Engineer: A tryptophan on a loop, beside a sheet rich in leucines, marks this site. The target is a plastid lipid-associated protein/fibrillin conserved domain-containing protein from unclassified Spirulinaceae, and the design is a 64-residue minibinder.

Target: MPLDIAFIASDWSTLSCLHSPMSDLDSSPPTAAIATLESLLSGPAPDRATLQAAIAQLERQRQRGTATDLAGCWLLIWTSGNGRFPARVVQCFTPETGHFENRLETPLGWLSVRSQATYTPQQRLEFVAKQARVELGALRFGLPLGSWAKGWLQTTYLDREWHLERGDRGGLALYHRLSN

Starting binder: MKIEITIKNGNKTIYISIDKDKGTLTVKVKDDDDDDEDPLIIYAAIALAYLLGGKIKEINIYFY

Analyst: Every structure and outcome here is a computed prediction, untested by experiment. Edited residues are the binder's, and the partners they touch are the target's. Each step is compared with the incumbent, the best design so far.

Engineer: The first step is Ile56 to Met, Ile61 to Leu and Tyr62 to Glu. Only Ile56 has a steady partner, Trp148. The predicted effect?

Analyst: Decline, and steep. No reliable pose emerges, so contacts cannot explain it.

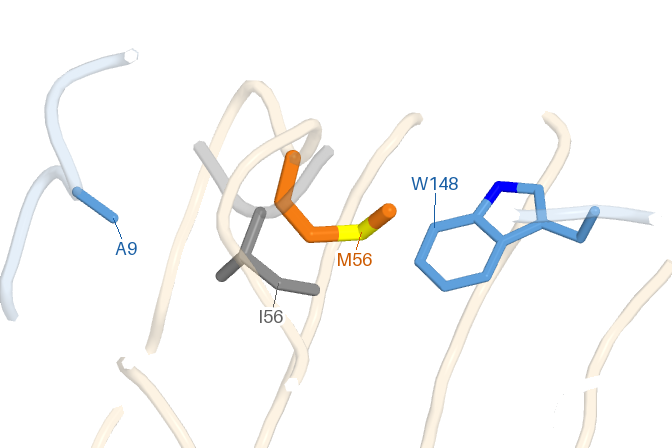
Ile56 to Met, overlaid on the earlier pose near target Trp148, with the old side chain gray, the new orange and target residues blue. Dashes in these pictures mark polar contacts in a single prediction; the text goes by what most predictions agree on, which may be fewer bonds.

Engineer: Lys20 to Leu and Ile41 to Leu. Loop residue Lys20 lies against Trp148 and hydrogen-bonds to it through the backbone; Ile41 grazes Leu139. Favourable or unfavourable?

Analyst: Very unfavourable, as modelled. The binder's placement is again uncertain, leaving the cause open.

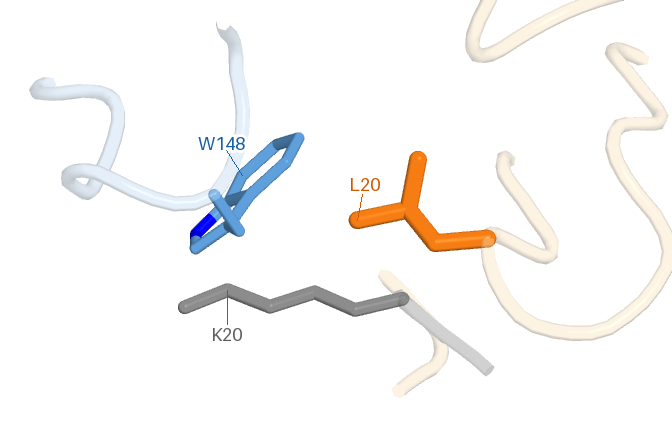
Lys20 to Leu, with target Trp148.

Engineer: Ile7 to Val and Lys55 to Arg. Ile7 touches Phe141; Lys55 meets Trp148, Ala149 and the Lys150 backbone. Is affinity gained or lost?

Analyst: A large predicted gain, and both edits carry forward. Val7 keeps Phe141, Arg55 adds contact with Arg169, and the binder's helix gains contacts with Phe85. Arginine's flat end may stack there despite the like charge, but neither edit is isolated.

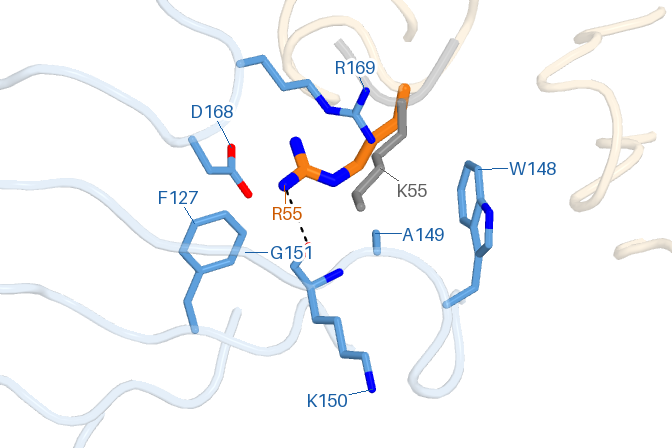
Lys55 to Arg, with target Trp148, Lys150, Asp168 and Arg169.

Engineer: Ile16 to Met, Lys20 to Arg and Arg55 to Glu. Ile16 rests on Phe141, the others on Trp148. Does this reduce affinity?

Analyst: Yes, sharply in the prediction. The pose shifts: Met16 leaves Phe141, Glu55 moves to Gly81, and Arg20 pairs with Asp168. That salt bridge seemingly cannot replace the lost aromatic contacts.

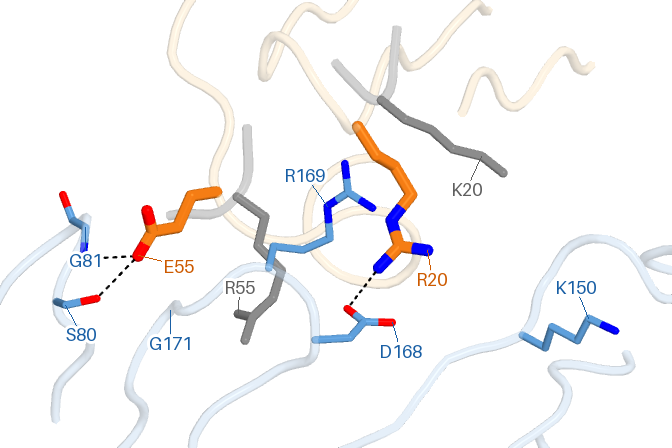
Arg55 to Glu and Lys20 to Arg, the old binder overlaid on the new pose, near target Gly81, Asp168 and Arg169.

Engineer: Ile5 to Lys, Ile46 to His and Lys57 to Glu. Ile5 touches Phe141 and Leu143, Ile46 touches Phe85, and Lys57 sits near Arg169. Can this out-bind the incumbent?

Analyst: It is predicted to, and all three stay. Lys5 hydrogen-bonds to the Gly142 backbone, His46 keeps Phe85, and Glu57 has no steady partner. The new bond or the relief of charge repulsion could contribute.

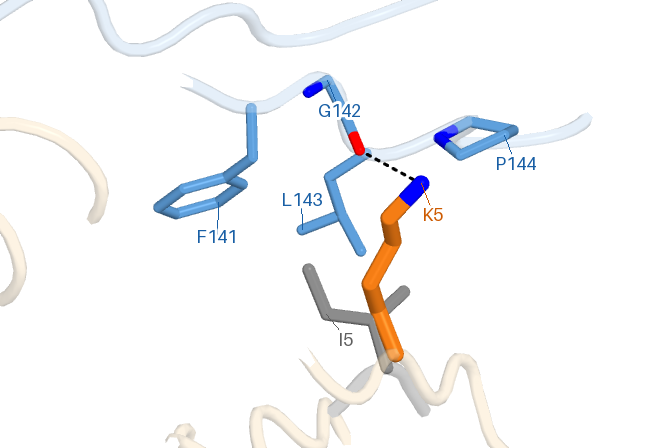
Ile5 to Lys, with target Phe141, Gly142 and Leu143.

Engineer: Leu48 to Ala and Ile56 to Val. Leu48 brushes Leu111, Ala132 and Leu143; Ile56 leans on Trp148. One word?

Analyst: Decline, by prediction. Ala48 only skims Leu111 and Val56 hardly reaches Trp148, so the shorter side chains probably leave gaps.

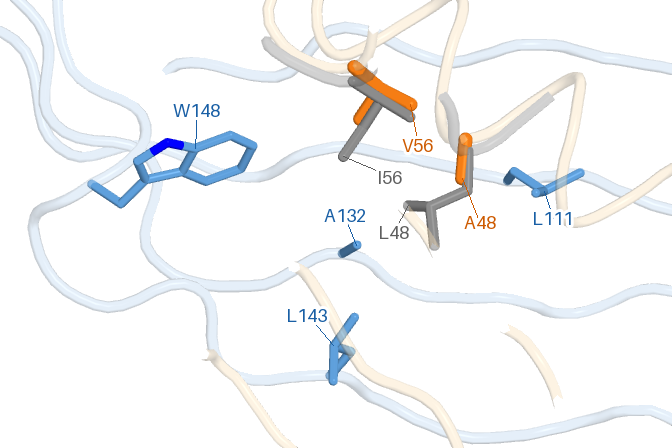
Leu48 to Ala and Ile56 to Val, with target Leu111, Ala132, Leu143 and Trp148.

Engineer: Ile16 to Arg, Ile18 to Leu and Leu48 to Met. The strand isoleucines touch Phe141 and Trp148 respectively, and Leu48 has those light contacts. Favourable?

Analyst: Strongly unfavourable in the model. Leu18 keeps Trp148 and Met48 meets Ala132, but Arg16 turns to Gly142 and Leu143, while the binder's Ile3 loses Leu143 and Leu145. Disturbed strand packing may be the cost.

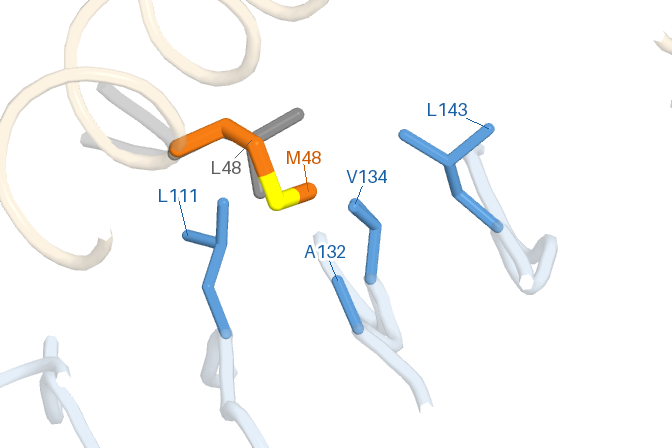
Leu48 to Met, with target Leu111, Ala132, Val134 and Leu143.

Engineer: Ile3 to Leu, Leu51 to Glu and Arg55 to Lys. Ile3 touches Leu143 and Leu145, and Arg55 holds Trp148 and the Lys150 backbone. From the helix, Leu51 nestles among Asn102, Leu104, Leu111, Ser112 and Val113. Gain or loss?

Analyst: A predicted loss. Leu3 gives up Leu143, Lys55 loses the hydrogen bond, and Glu51 puts a charge on a largely hydrophobic patch. Any could matter.

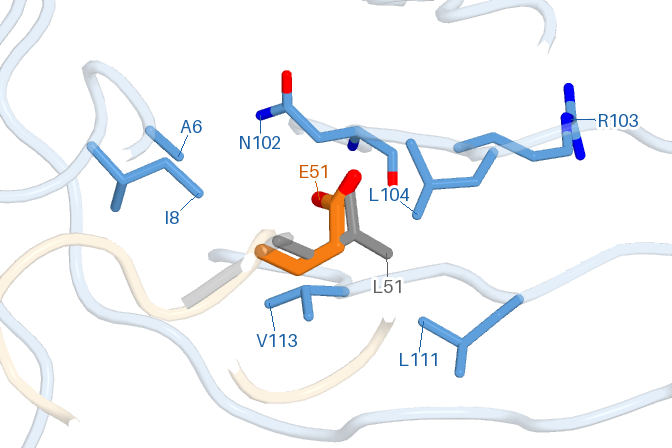
Leu51 to Glu, with target Asn102, Leu104, Leu111 and Val113.

Engineer: Ala47 to Val and Leu51 to Arg. Ala47 meets Phe85 and Leu111, next to Leu51's patch. Is affinity reduced?

Analyst: Yes, heavily, as computed, with no dependable pose. Burying a bulky charge may be responsible, but there are no contacts to judge by.

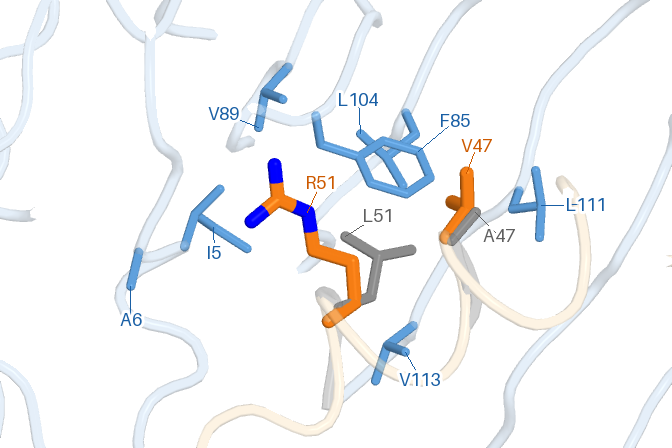
Leu51 to Arg and Ala47 to Val, overlaid on the earlier pose near target Phe85, Leu104, Leu111 and Val113.

Engineer: Ile16 to Glu, at Phe141, and Ala47 to Ser, at Phe85 and Leu111. Can this beat the incumbent?

Analyst: No, it is expected to fall far short. Glu16 keeps Phe141 and Ser47 keeps Leu111, but binder positions 43, 46 and 47 lose Phe85. Polar groups probably suit these oily surfaces poorly.

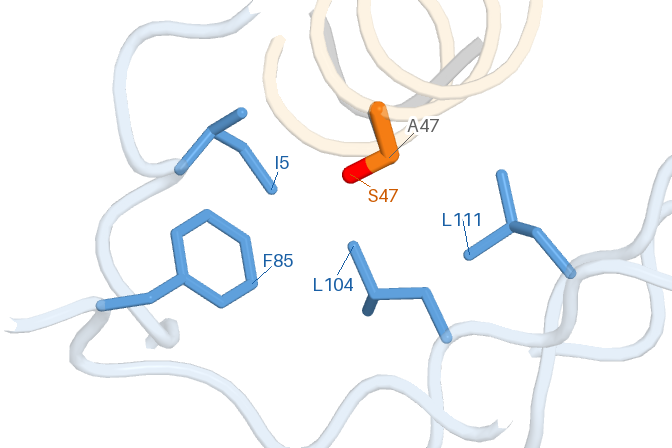
Ala47 to Ser, with target Phe85, Leu104 and Leu111.

Engineer: Leu52 to Phe and Arg55 to Asn. Both touch Trp148 in the incumbent, and Arg55 bonds to the Lys150 backbone. In a word?

Analyst: Decline, a large one in the model. Phe52 moves to Leu145, Asn55 has no steady partner, and the binder's Ile56 also leaves Trp148. Uncovering that ring is a likely cause.

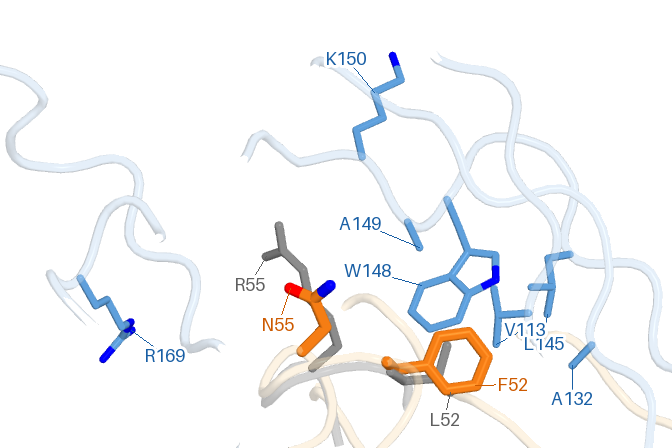
Arg55 to Asn and Leu52 to Phe, with target Leu145, Trp148 and Lys150.

Engineer: Lys5 to Glu and Leu51 to Phe. Lys5 bonds to Gly142, and Leu51 fills the patch around Leu104. Favourable or unfavourable?

Analyst: Predicted to be very unfavourable. Glu5 trades the bond for contact with Leu143. Phe51 extends to Val89 and Arg103, yet the binder's Ala47 loses Leu111, so the ring may prop the helix away.

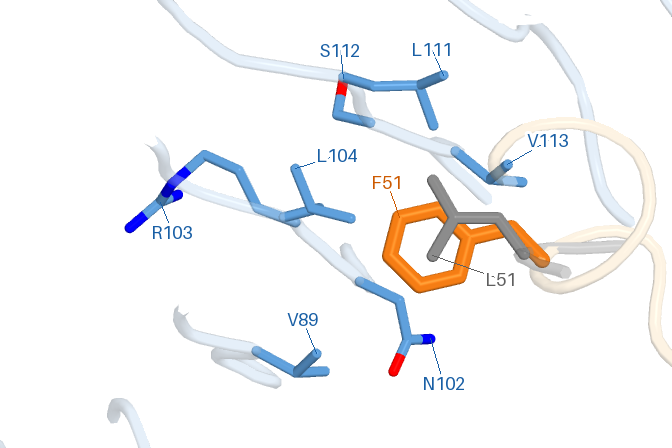
Leu51 to Phe, with target Val89, Arg103, Leu104 and Leu111.

Engineer: Leu40 to Trp and Leu51 to Ser. Leu40 lies against Leu136 and Leu139, and Leu51 in that same patch. Gain or loss?

Analyst: A large computed loss. Trp40 switches to Leu108, and Ser51 only grazes Leu104, Leu111 and Val113, probably leaving the patch underfilled.

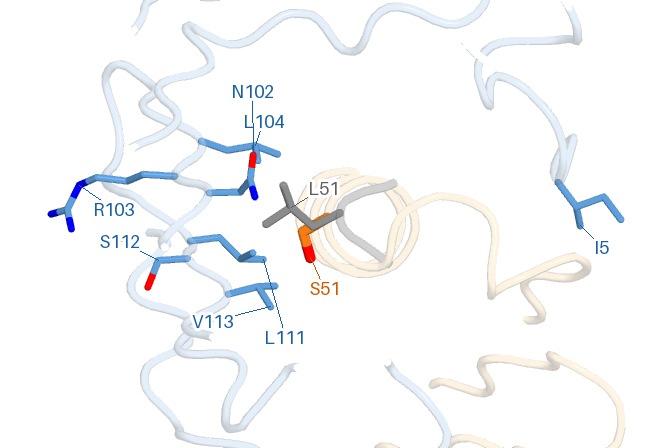
Leu51 to Ser, with target Leu104, Leu111 and Val113.

Engineer: Ala47 to Ile and Gly53 to Ala. Ala47 touches Phe85 and Leu111; Gly53 skims Arg169 and the target's Leu3. Does affinity drop?

Analyst: Yes, the predicted drop is large. Ile47 meets Leu104 and Leu111, but Phe85 slips from binder positions 43, 46 and 47. Ala53 makes only faint contacts. Branching may crowd the helix, or the loop may need glycine's flexibility.

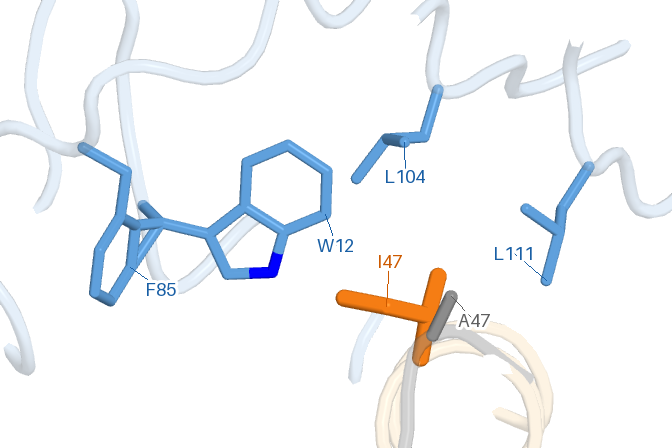
Ala47 to Ile, with target Phe85, Leu104 and Leu111.

Engineer: Lys20 to Pro and Tyr43 to Phe. Lys20 touches Trp148; Tyr43 contacts Phe85, Thr106 and Leu136 and hydrogen-bonds to the Pro86 backbone. Can this out-bind the incumbent?

Analyst: Yes, by prediction, so both are kept. Pro20 retains Trp148 and Phe43 keeps the packing without the bond, while the binder's Gly54 bonds to Arg169. Proline may stiffen the loop, or phenylalanine may bury more easily.

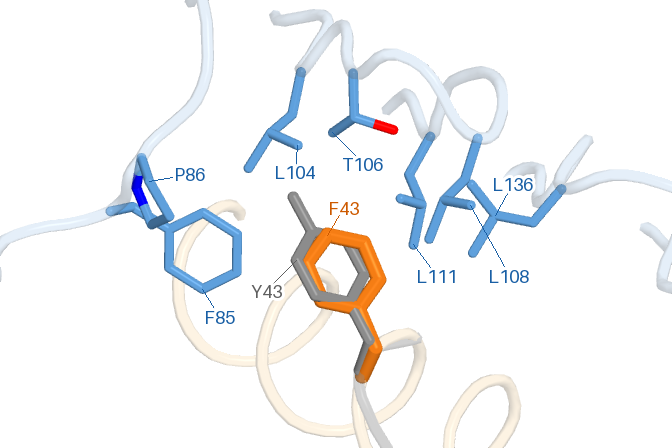
Tyr43 to Phe, with target Phe85, Pro86, Thr106 and Leu136.

Engineer: Leu40 to Ala and Tyr64 to Gln. Leu40 touches Leu136 and Leu139; Tyr64 has no steady partner. The consequence?

Analyst: None to speak of in the prediction, so the incumbent stays. Ala40 just brushes Leu136, and the binder's Asn9 picks up Ala138. Leu40's packing seems dispensable, or compensated.

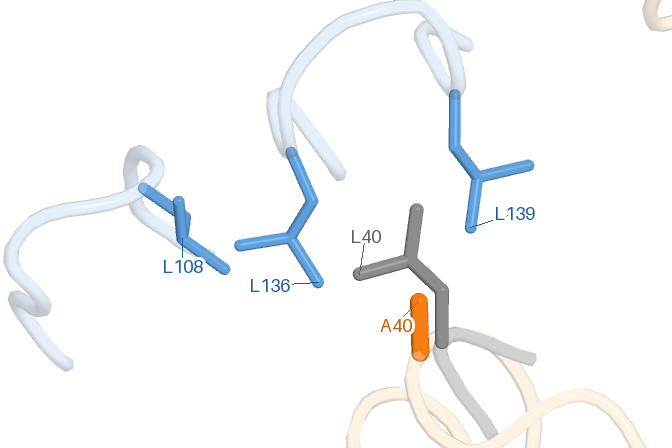
Leu40 to Ala, with target Leu108, Leu136 and Leu139.

Engineer: Glu4 to Thr and Ala47 to Met. Glu4 grazes Leu143; Ala47 meets Phe85, Leu104 and Leu111. Favourable or unfavourable?

Analyst: Neither; it is modelled as about neutral and is not kept. Thr4 still skims Leu143. Met47 holds both leucines, though it and the binder's Phe43 lose Phe85. A flexible, unbranched chain can apparently be accommodated.

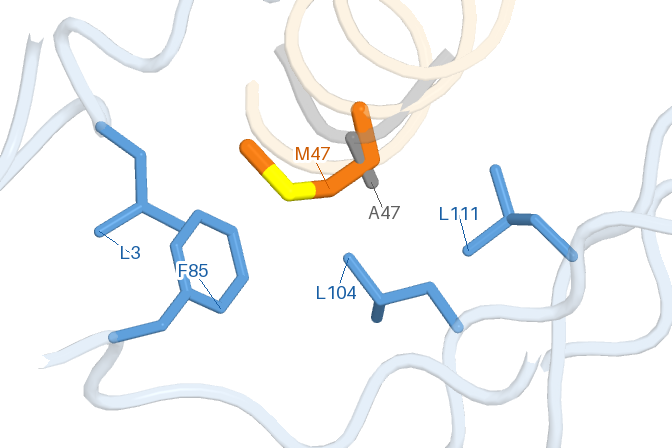
Ala47 to Met, with target Phe85, Leu104 and Leu111.

Engineer: Which design is best overall?

Analyst: The one carrying Lys5, Val7, Pro20, Phe43, His46, Arg55 and Glu57. It is predicted to bind far better than the start, with a confidently modelled interface.

Final binder: MKIEKTVKNGNKTIYISIDPDKGTLTVKVKDDDDDDEDPLIIFAAHALAYLLGGRIEEINIYFY

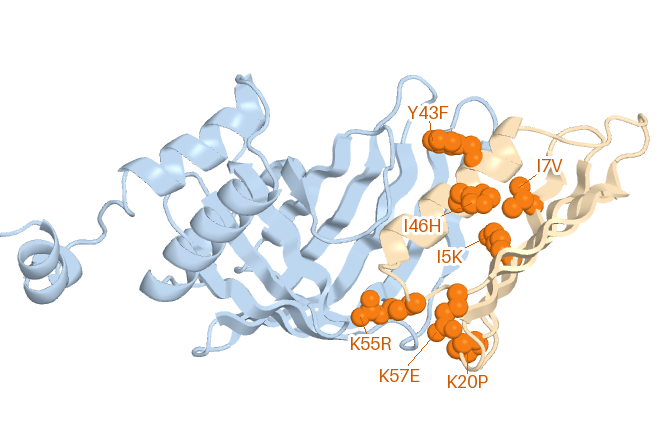
The final complex, target pale blue and binder pale orange, with side chains that differ from the start as orange spheres.

Engineer: What does this target want?

Analyst: The predictions favour mostly hydrophobic coverage, though edits came in groups and individual preferences are inferred. On the binder's helix, they favour leucine at 51 against Leu104, Leu111 and Val113, a small nonpolar residue at 47, with methionine tolerated, and rings at 43, 46 and 50 around Phe85. Position 40 looks forgiving of a smaller residue.

On its strands, Ile3, Val7 and Ile16 suit Phe141, Leu143 and Leu145. Its Ile3, Ile18, Pro20 and Arg55 surround Trp148, with Arg55 also reaching the Lys150 backbone and Asp168.

They disfavour charged, tiny or aromatic replacements at 51, branching or a hydroxyl at 47, charge at 16, and shorter side chains at 55 that pull away from Trp148.